Mutations in a minibinder against a PilZ domain-containing protein

The target was a PilZ domain-containing protein from Oceanospirillaceae, or possibly a single domain of it.

Target sequence: MISRMLQHRQQVNPMQSNERRFRQRYDASPLKLEIRQLGWFGRPKKAHHAIGRDFALGGIAIITPLKLKPGKRLLLTLENKDHRLQAVPATVVRTEAIQGDYLCALKFAIGELPESASRGVYTILQRLENTLKEPSIA

Starting binder sequence: MSRIEKRRRELKVNPKQRLELEASTDGRVSLRAYIDTEEYGETEITPPVRSREEVVEFFRVLGGGEDTEEFREKLRKLLSIYEELLAEVEELAQ

The predicted pose of the binder on its target:
Amino acid sequence: MISRMLQHRQQVNPMQSNERRFRQRYDASPLKLEIRQLGWFGRPKKAHHAIGRDFALGGIAIITPLKLKPGKRLLLTLENKDHRLQAVPATVVRTEAIQGDYLCALKFAIGELPESASRGVYTILQRLENTLKEPSIA
Amino acid sequence: MSRIEKRRRELKVNPKQRLELEASTDGRVSLRAYIDTEEYGETEITPPVRSREEVVEFFRVLGGGEDTEEFREKLRKLLSIYEELLAEVEELAQ
């Protein structure tokens, strides 16, 4: 199911901004992820590895030993063999305790970047999504 | 030739934005954009470019459809650097 099929159901606007939550989410475990919390004065703290659970264009769910409260601001690094994004802003939407770790749903906040960076980041996020839709067969 | 050698050049697009091109003797090219975001430090963006046309395409993405003389001059410099890098690594691979 593709997001355009949802638009094709001819709702004027329900598929534009808020229906992205109906988009399929893809296994994000192939991505190499790091997170950095923002400290006082907005300075990034140390990077911590995180495990990707699922990915969509609007955000990523991660698994981490860090207890991240909803509303917390983070910088993400997302990487695979061909693409790298560093310092992508995101906000914690939801956090769940799971067997010794936390599952955190994050929303990308690329609109907070200067326009050039926002365009570049968005383009790479689209390409990462496409890579995750069609995982390598071997 | 089992050893891969790499060469890099940098283009400062403006005070907050620089691009780094890297070419290797195995024919690979990479492009990295570094953009100072102030609040979040420097954002790095690495697209999977493999050709001159893909470098141009990504530079235009960053520029957002800008078509000023300044943009064209920076694009010309970027491509000049690209050609220099390719010539250099091609010579090293001989």

The structures and binding effects described here, however plausible, were all computed and none was measured.

Trial 1. After T46E and G64Y, the starting binder was predicted to bind far more loosely. Binder T46 had paired its strand backbone with target R84 and rested against that residue, while G64, in a binder loop, had only grazed target R119. The variant could not be placed on the target reliably, so there were no new contacts to read, and neither mutation could be blamed alone. The starting design remained the running best.

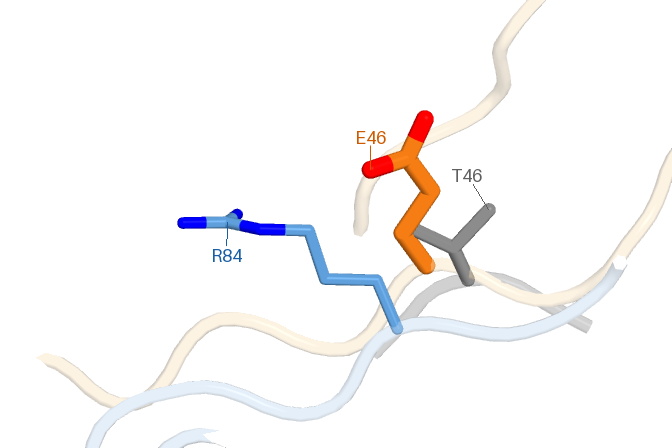
T46E beside target R84, with the old side chain in gray, the new one in orange and the target's residues in blue. Only one of the repeated predictions is pictured each time, with dashes for its possible hydrogen bonds; the text goes by what most predictions agree on, which may be fewer bonds.

Trial 2. The T46S and F58Y mutations were expected to leave the binder less able to bind the target. Serine kept the hydroxyl of binder T46 but gave up a methyl group beside target R84. Tyrosine added a hydroxyl to F58, which sat in the binder's first helix and had no consistent contact with the target. The modelled complex was too uncertain to show which change mattered, and both were dropped.

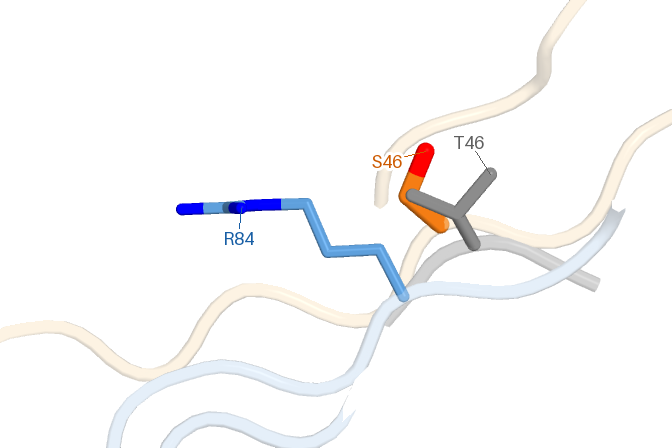
T46S on the binder, shown with target R84.

Trial 3. G64D seemed, in the prediction, to hurt binding badly. The binder's glycine had lain just within reach of target R119, where an acid might have found an opposite charge, yet no dependable binding arrangement emerged. Glycine allows backbone shapes that other residues adopt poorly, so this loop may have needed its flexibility or small size. The glycine stayed.

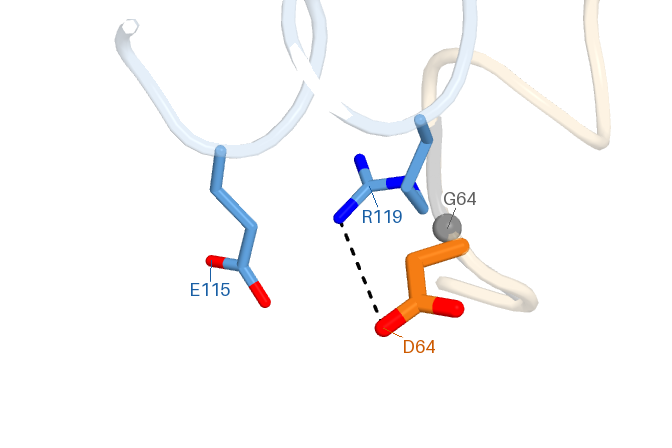
G64D with target E115 and R119.

Trial 4. With L62D, the binder was computed to hold the target far more loosely. L62, in the binder's first helix, had made backbone hydrogen bonds to target S116 and R119, whereas the variant had no well-defined position on the target. Aspartate has the same backbone groups as leucine, so the harm was perhaps indirect, with a short, charged side chain unsettling the helix that presented them. The mutation was discarded.

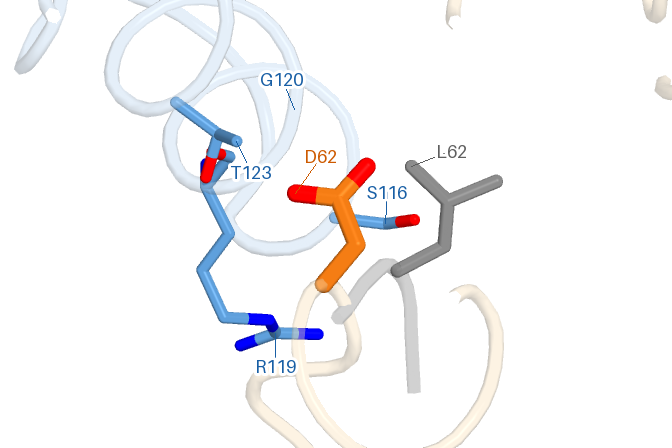
L62D laid onto the earlier design's pose, with target S116, R119, G120 and T123.

Trial 5. The L62H variant was predicted to be much less able to bind the target. Histidine is closer to leucine in bulk and is usually uncharged, but it too gave no trustworthy complex in which to look for the backbone bonds to target S116 and R119. This suggested that binder position 62 needed leucine's hydrophobic character or shape, and that avoiding a charge was not enough. The running best was unchanged.

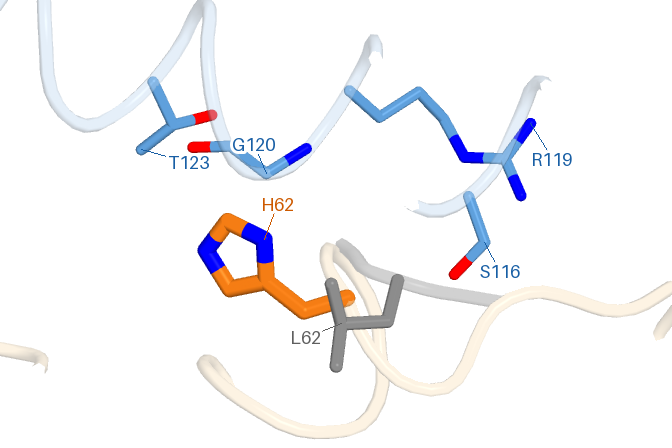
L62H superimposed on the earlier design's pose, beside target S116, R119, G120 and T123.

Trial 6. Y40W together with E44F appeared to do great harm to modelled binding. From a binder loop, Y40 had nestled among target L38, L75, P89 and E112 and hydrogen-bonded to R73 and E112. On the binder's fourth strand, E44 had formed a salt bridge with target R84 and paired backbones with Q86. Tryptophan lacks the tyrosine hydroxyl and phenylalanine cannot form a salt bridge, so either could have been costly, but the variant's placement was too doubtful to tell. Neither was kept.

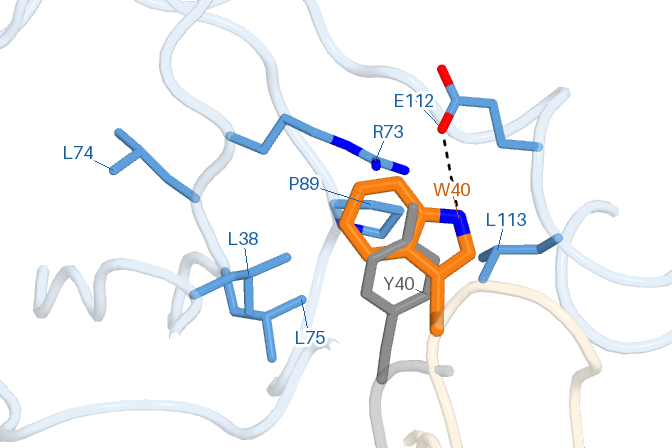
Y40W among target residues including L38, R73, L75, P89 and E112.

Trial 7. After T43I, the binder was predicted to bind far more tightly. T43, on the binder's fourth strand, had hydrogen-bonded to the backbone of target A87. Isoleucine gave up that bond and settled against target A87 and V88. Covering this nonpolar patch was probably worth more than the polar contact, and isoleucine retained the branched shape that suits a strand. The gain came even though binder E39 now lay near the like charge of target E112. The T43I design became the running best and the basis for further mutations.

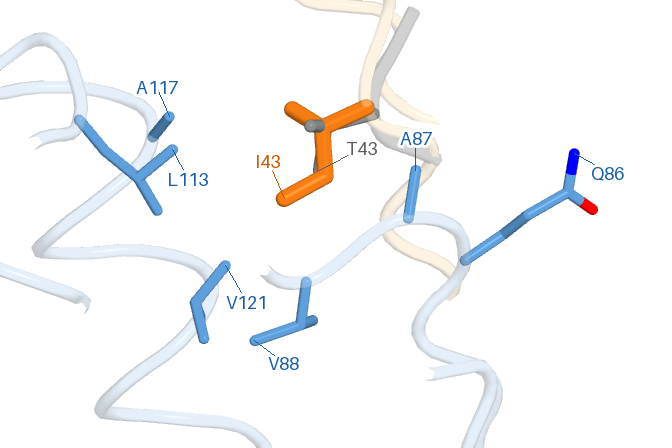
T43I with nearby target residues including A87, V88 and L113.

Trial 8. Adding R50Y and L62Q was expected to leave the binder far less able to bind. In the running best, binder loop residue R50 had formed a salt bridge with target D82, which tyrosine could not replace. Glutamine put another polar side chain at binder L62, whose backbone had bonded to target S116 and R119. No reliable complex was obtained. The loss agreed with the earlier results at position 62, though it could not be divided between the mutations, and both were set aside.

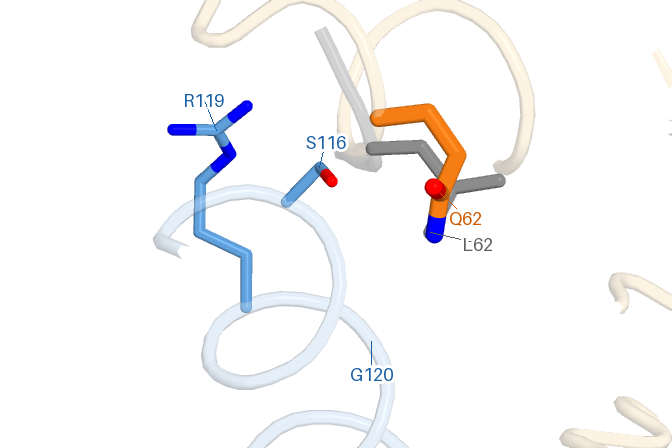
L62Q near target S116, R119 and G120.

Trial 9. I35N seemed to weaken computed binding sharply. I35, on the binder's third strand, had lain against target S116 and A117, and asparagine reached only A117. Nearby, binder I43 shifted from target V88 to L113, and binder T37 lost its contact with L113. A polar amide was probably a poor substitute for hydrocarbon against the target's alanine. The running best kept I35.

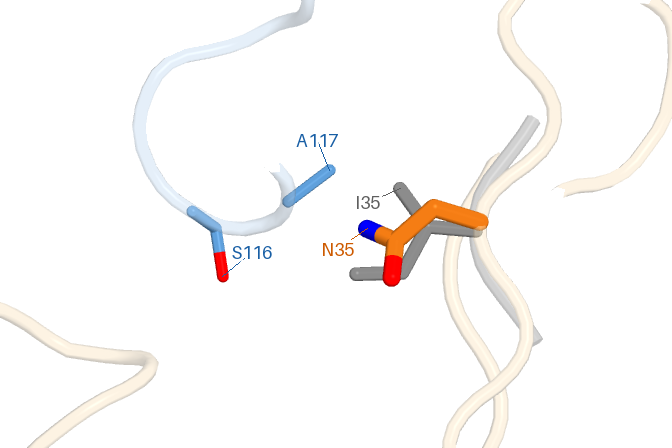
I35N opposite target S116 and A117.

Trial 10. With T37R and the reversion I43T, the binder was predicted to bind much more loosely. Binder loop residue T37 had touched target L113 and P114, and binder I43 had covered target A87 and V88. The variant's own contacts could not be established with confidence. Undoing T43I presumably accounted for some or all of the loss, which left the effect of a long, charged side chain at position 37 unresolved. T37 and I43 were retained.

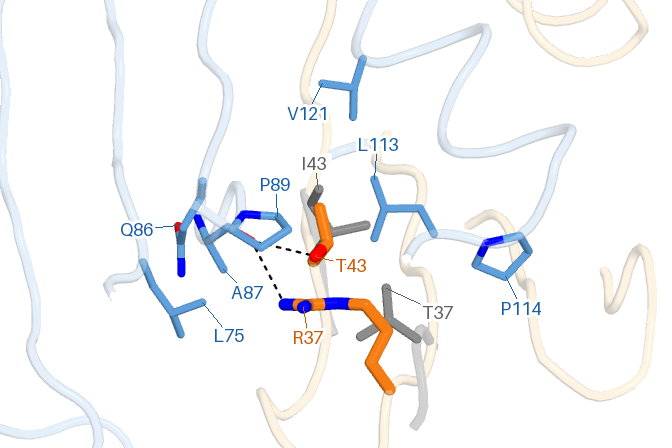
I43T and T37R with target residues including A87, P89, L113 and P114.

Trial 11. The P47K variant was modelled as far less able to bind the target. P47, on the binder's fourth strand, had made only glancing contact with target D82 and I124, and lysine leaned on target H83. Binder Y40 gained packing against target R73, as did binder V61 against target T123 and I124. However, target S116 lost its hydrogen bond from binder Q17 and its contact with binder I35, and binder T37 left target P114. Lysine may have shifted the whole binder into a poorer fit, and it was not adopted.

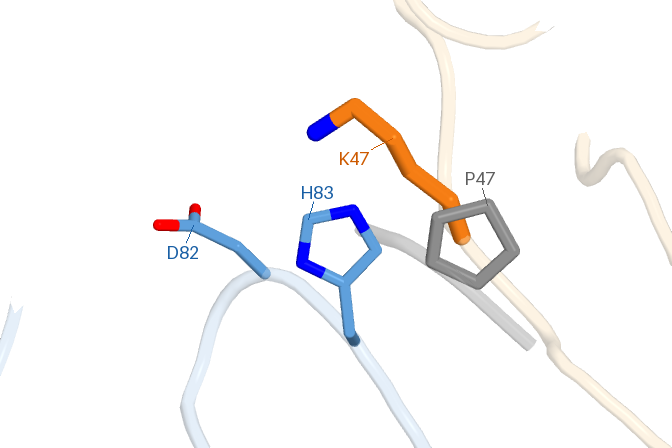
P47K with target D82 and H83, the old binder laid onto the new pose.

Trial 12. Y40M combined with R50Y appeared to hurt predicted binding severely. Methionine at binder position 40 still met target L75 and P89, but lost the tyrosine's contact with L38 and its packing and hydrogen bond with E112. At binder position 50, the salt bridge to target D82 dwindled to a faint touch. Binder E39 also lost its salt bridge with target R73, while escaping the like charge of E112. Both mutations removed interactions, so both may have contributed, and neither went forward.

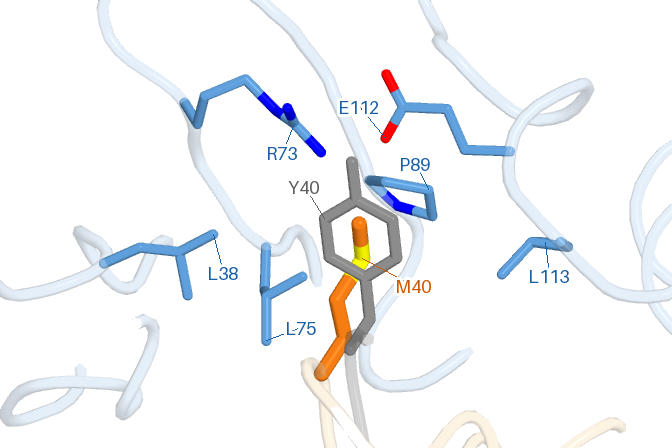
Y40M with target L38, R73, L75, P89, E112 and L113.

Trial 13. After I35V and I45T, the binder was expected to bind far more loosely. The shorter valine at binder position 35 kept target A117 but lost S116. On the binder's fourth strand, I45 had fitted against target L85, G120, V121 and I124, and threonine no longer reached I124. Binder F58 picked up that target residue, and binder I43 moved from target V88 to L113. Trimming both isoleucines probably left a hydrophobic surface less well filled, though their shares were not separated. The T43I design stayed the running best.

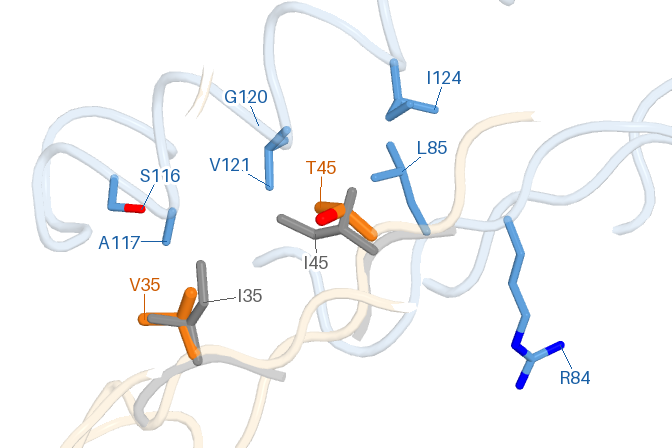
I45T and I35V with target residues including L85, S116, A117, V121 and I124.

Trial 14. I45N was computed to leave the binder much less able to bind the target. It put an amide where the binder's isoleucine had met the nonpolar surface of target L85, G120, V121 and I124, and no credible bound arrangement resulted. Burying a polar group without hydrogen-bond partners is costly, a likely explanation that also fitted the threonine in trial 13. Isoleucine was kept.

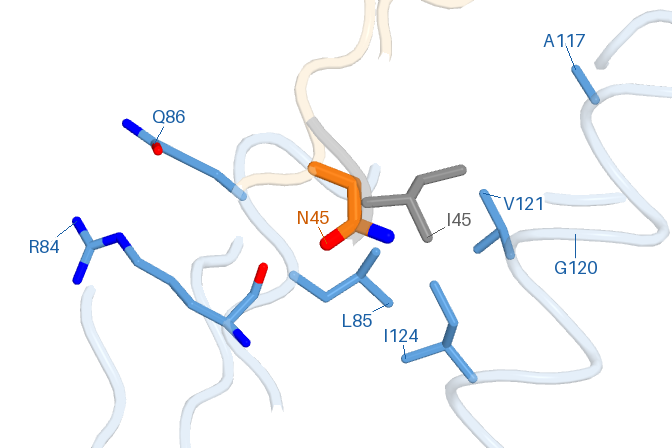
I45N facing target residues including L85, G120, V121 and I124.

Trial 15. V61Q seemed, as modelled, to cost a great deal of binding. V61, in the binder's first helix, had both pressed against target R119 and made a backbone hydrogen bond to it, and glutamine kept only the bond. In the same helix, F58 lost contact with target G120 and L62 lost its backbone bond to target S116. New packing of binder Y40 with target R73 and binder I43 with target L113 did not compensate. Valine probably helped seat the helix, and it stayed.

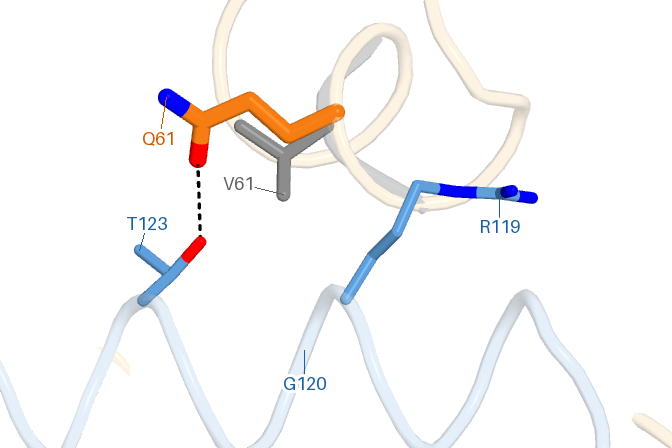
V61Q alongside target R119, G120 and T123.

Trial 16. With T46R, the binder was predicted to bind about as before. Arginine preserved the threonine's backbone pairing and packing with target R84 and added a salt bridge to target E79. The cost of ordering a long side chain and drawing charges out of water may have cancelled the value of that bridge. With no clear gain, the running best kept T46.

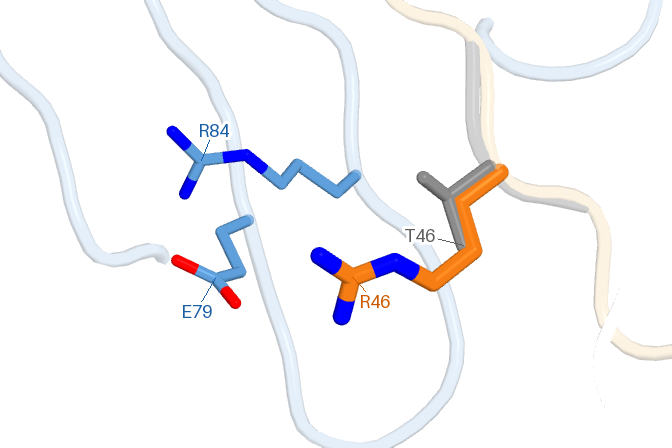
T46R with target E79 and R84.

Trial 17. The E44R and F58Y variant was expected to be far less able to bind. Arginine at binder position 44 kept the backbone pairing with target Q86 and lay against it, but the salt bridge to target R84 was gone. Binder F58 had touched target G120 in the running best, whereas tyrosine made no lasting contact. Binder I35 also lost target S116, binder T37 lost target L113, and binder I43 traded target V88 for L113. Reversing the charge beside target R84 was a plausible cause, but it was not isolated from F58Y. Both were dropped.

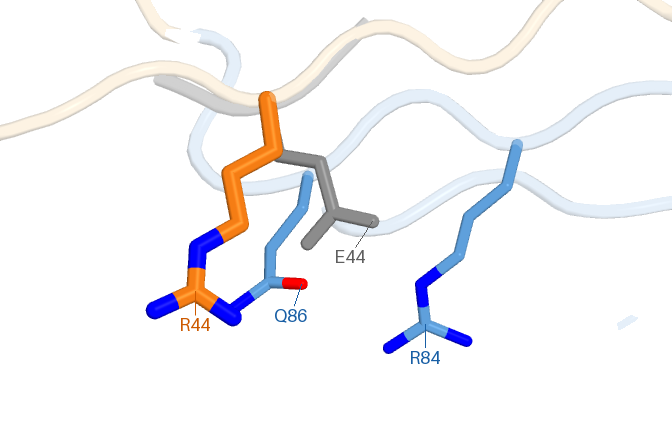
E44R next to target R84 and Q86.

Trial 18. G64T appeared to hurt computed binding. Like the glycine, threonine only brushed target R119. Binder G63 gained a backbone hydrogen bond to that arginine, while binder F58 lost its contact with target G120. These contacts did not clearly explain the decline, although a loop that preferred glycine would fit this result and those with aspartate and tyrosine. The running best was unchanged.

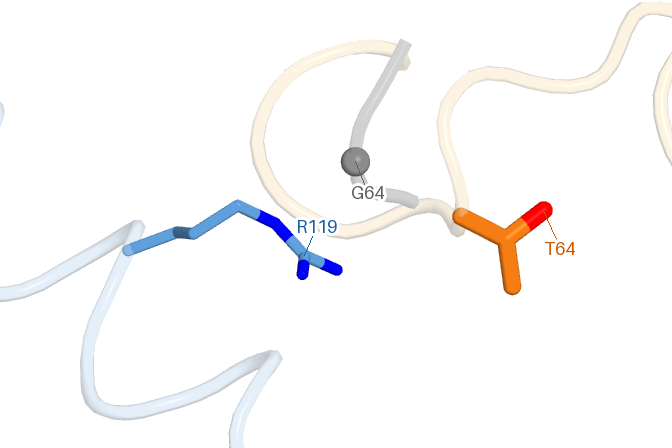
G64T near target R119.

Trial 19. After T46V and P47N, the binder was predicted to bind more tightly. Valine kept the threonine's backbone pairing and packing with target R84. Where the binder's proline had hardly reached the target, asparagine hydrogen-bonded to target H83 and R127 and rested against I124. Binder F58 moved from target G120 to I124, binder I43 gained target L113, and binder R28 came near the like charge of target K81. The new hydrogen bonds offered a plausible explanation, but neither mutation was tried alone. Both were carried into the running best.

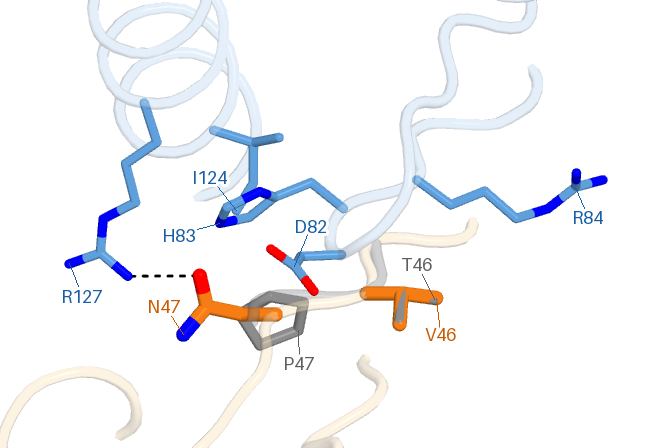
T46V and P47N with target D82, H83, R84, I124 and R127.

The best design overall carried T43I, T46V and P47N. It was predicted to bind far better than the starting binder, and its interface was modelled with confidence.

Final binder sequence: MSRIEKRRRELKVNPKQRLELEASTDGRVSLRAYIDTEEYGEIEIVNPVRSREEVVEFFRVLGGGEDTEEFREKLRKLLSIYEELLAEVEELAQ

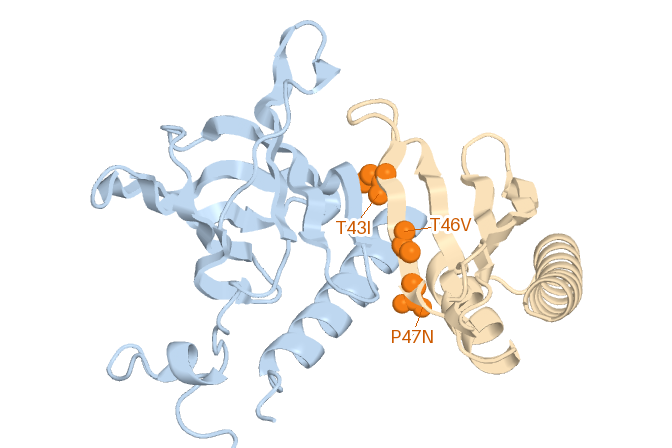
The whole final complex, with the target in pale blue, the binder in pale orange and the side chains that differ from the start as orange spheres.

The predictions favored a binder whose fourth strand paired with the target backbone at R84 and Q86 and carried hydrophobic side chains at positions 43 and 45. Isoleucine at 43, finally against target A87 and L113, gave the only gain traced to a single mutation. Isoleucine at 45 covered target L85, A117, G120, V121 and I124. Binder position 46 kept its backbone pairing as threonine, arginine or valine, and an extra salt bridge there brought no clear benefit. At binder position 47, asparagine reaching target H83 and R127 was favored in combination with V46, while lysine was strongly disfavored.

Around that strand, the predictions favored nonpolar side chains at binder I35, V61 and L62, near target S116, A117 and R119, and glycine at binder position 64. The best design also kept Y40 against target L38, L75 and P89, with hydrogen bonds to R73 and E112, and the acidic E44 opposite target R84. Support for those binder residues, as for T37, R50 and F58, came only from paired mutations. Salt bridges from binder R28, E39 and E57 to target D82, R73 and R127, respectively, were present but untested. On these predictions, the clearest changes to avoid were polar replacements at binder positions 35, 45, 61 and 62, lysine at 47, and the loss of glycine at 64.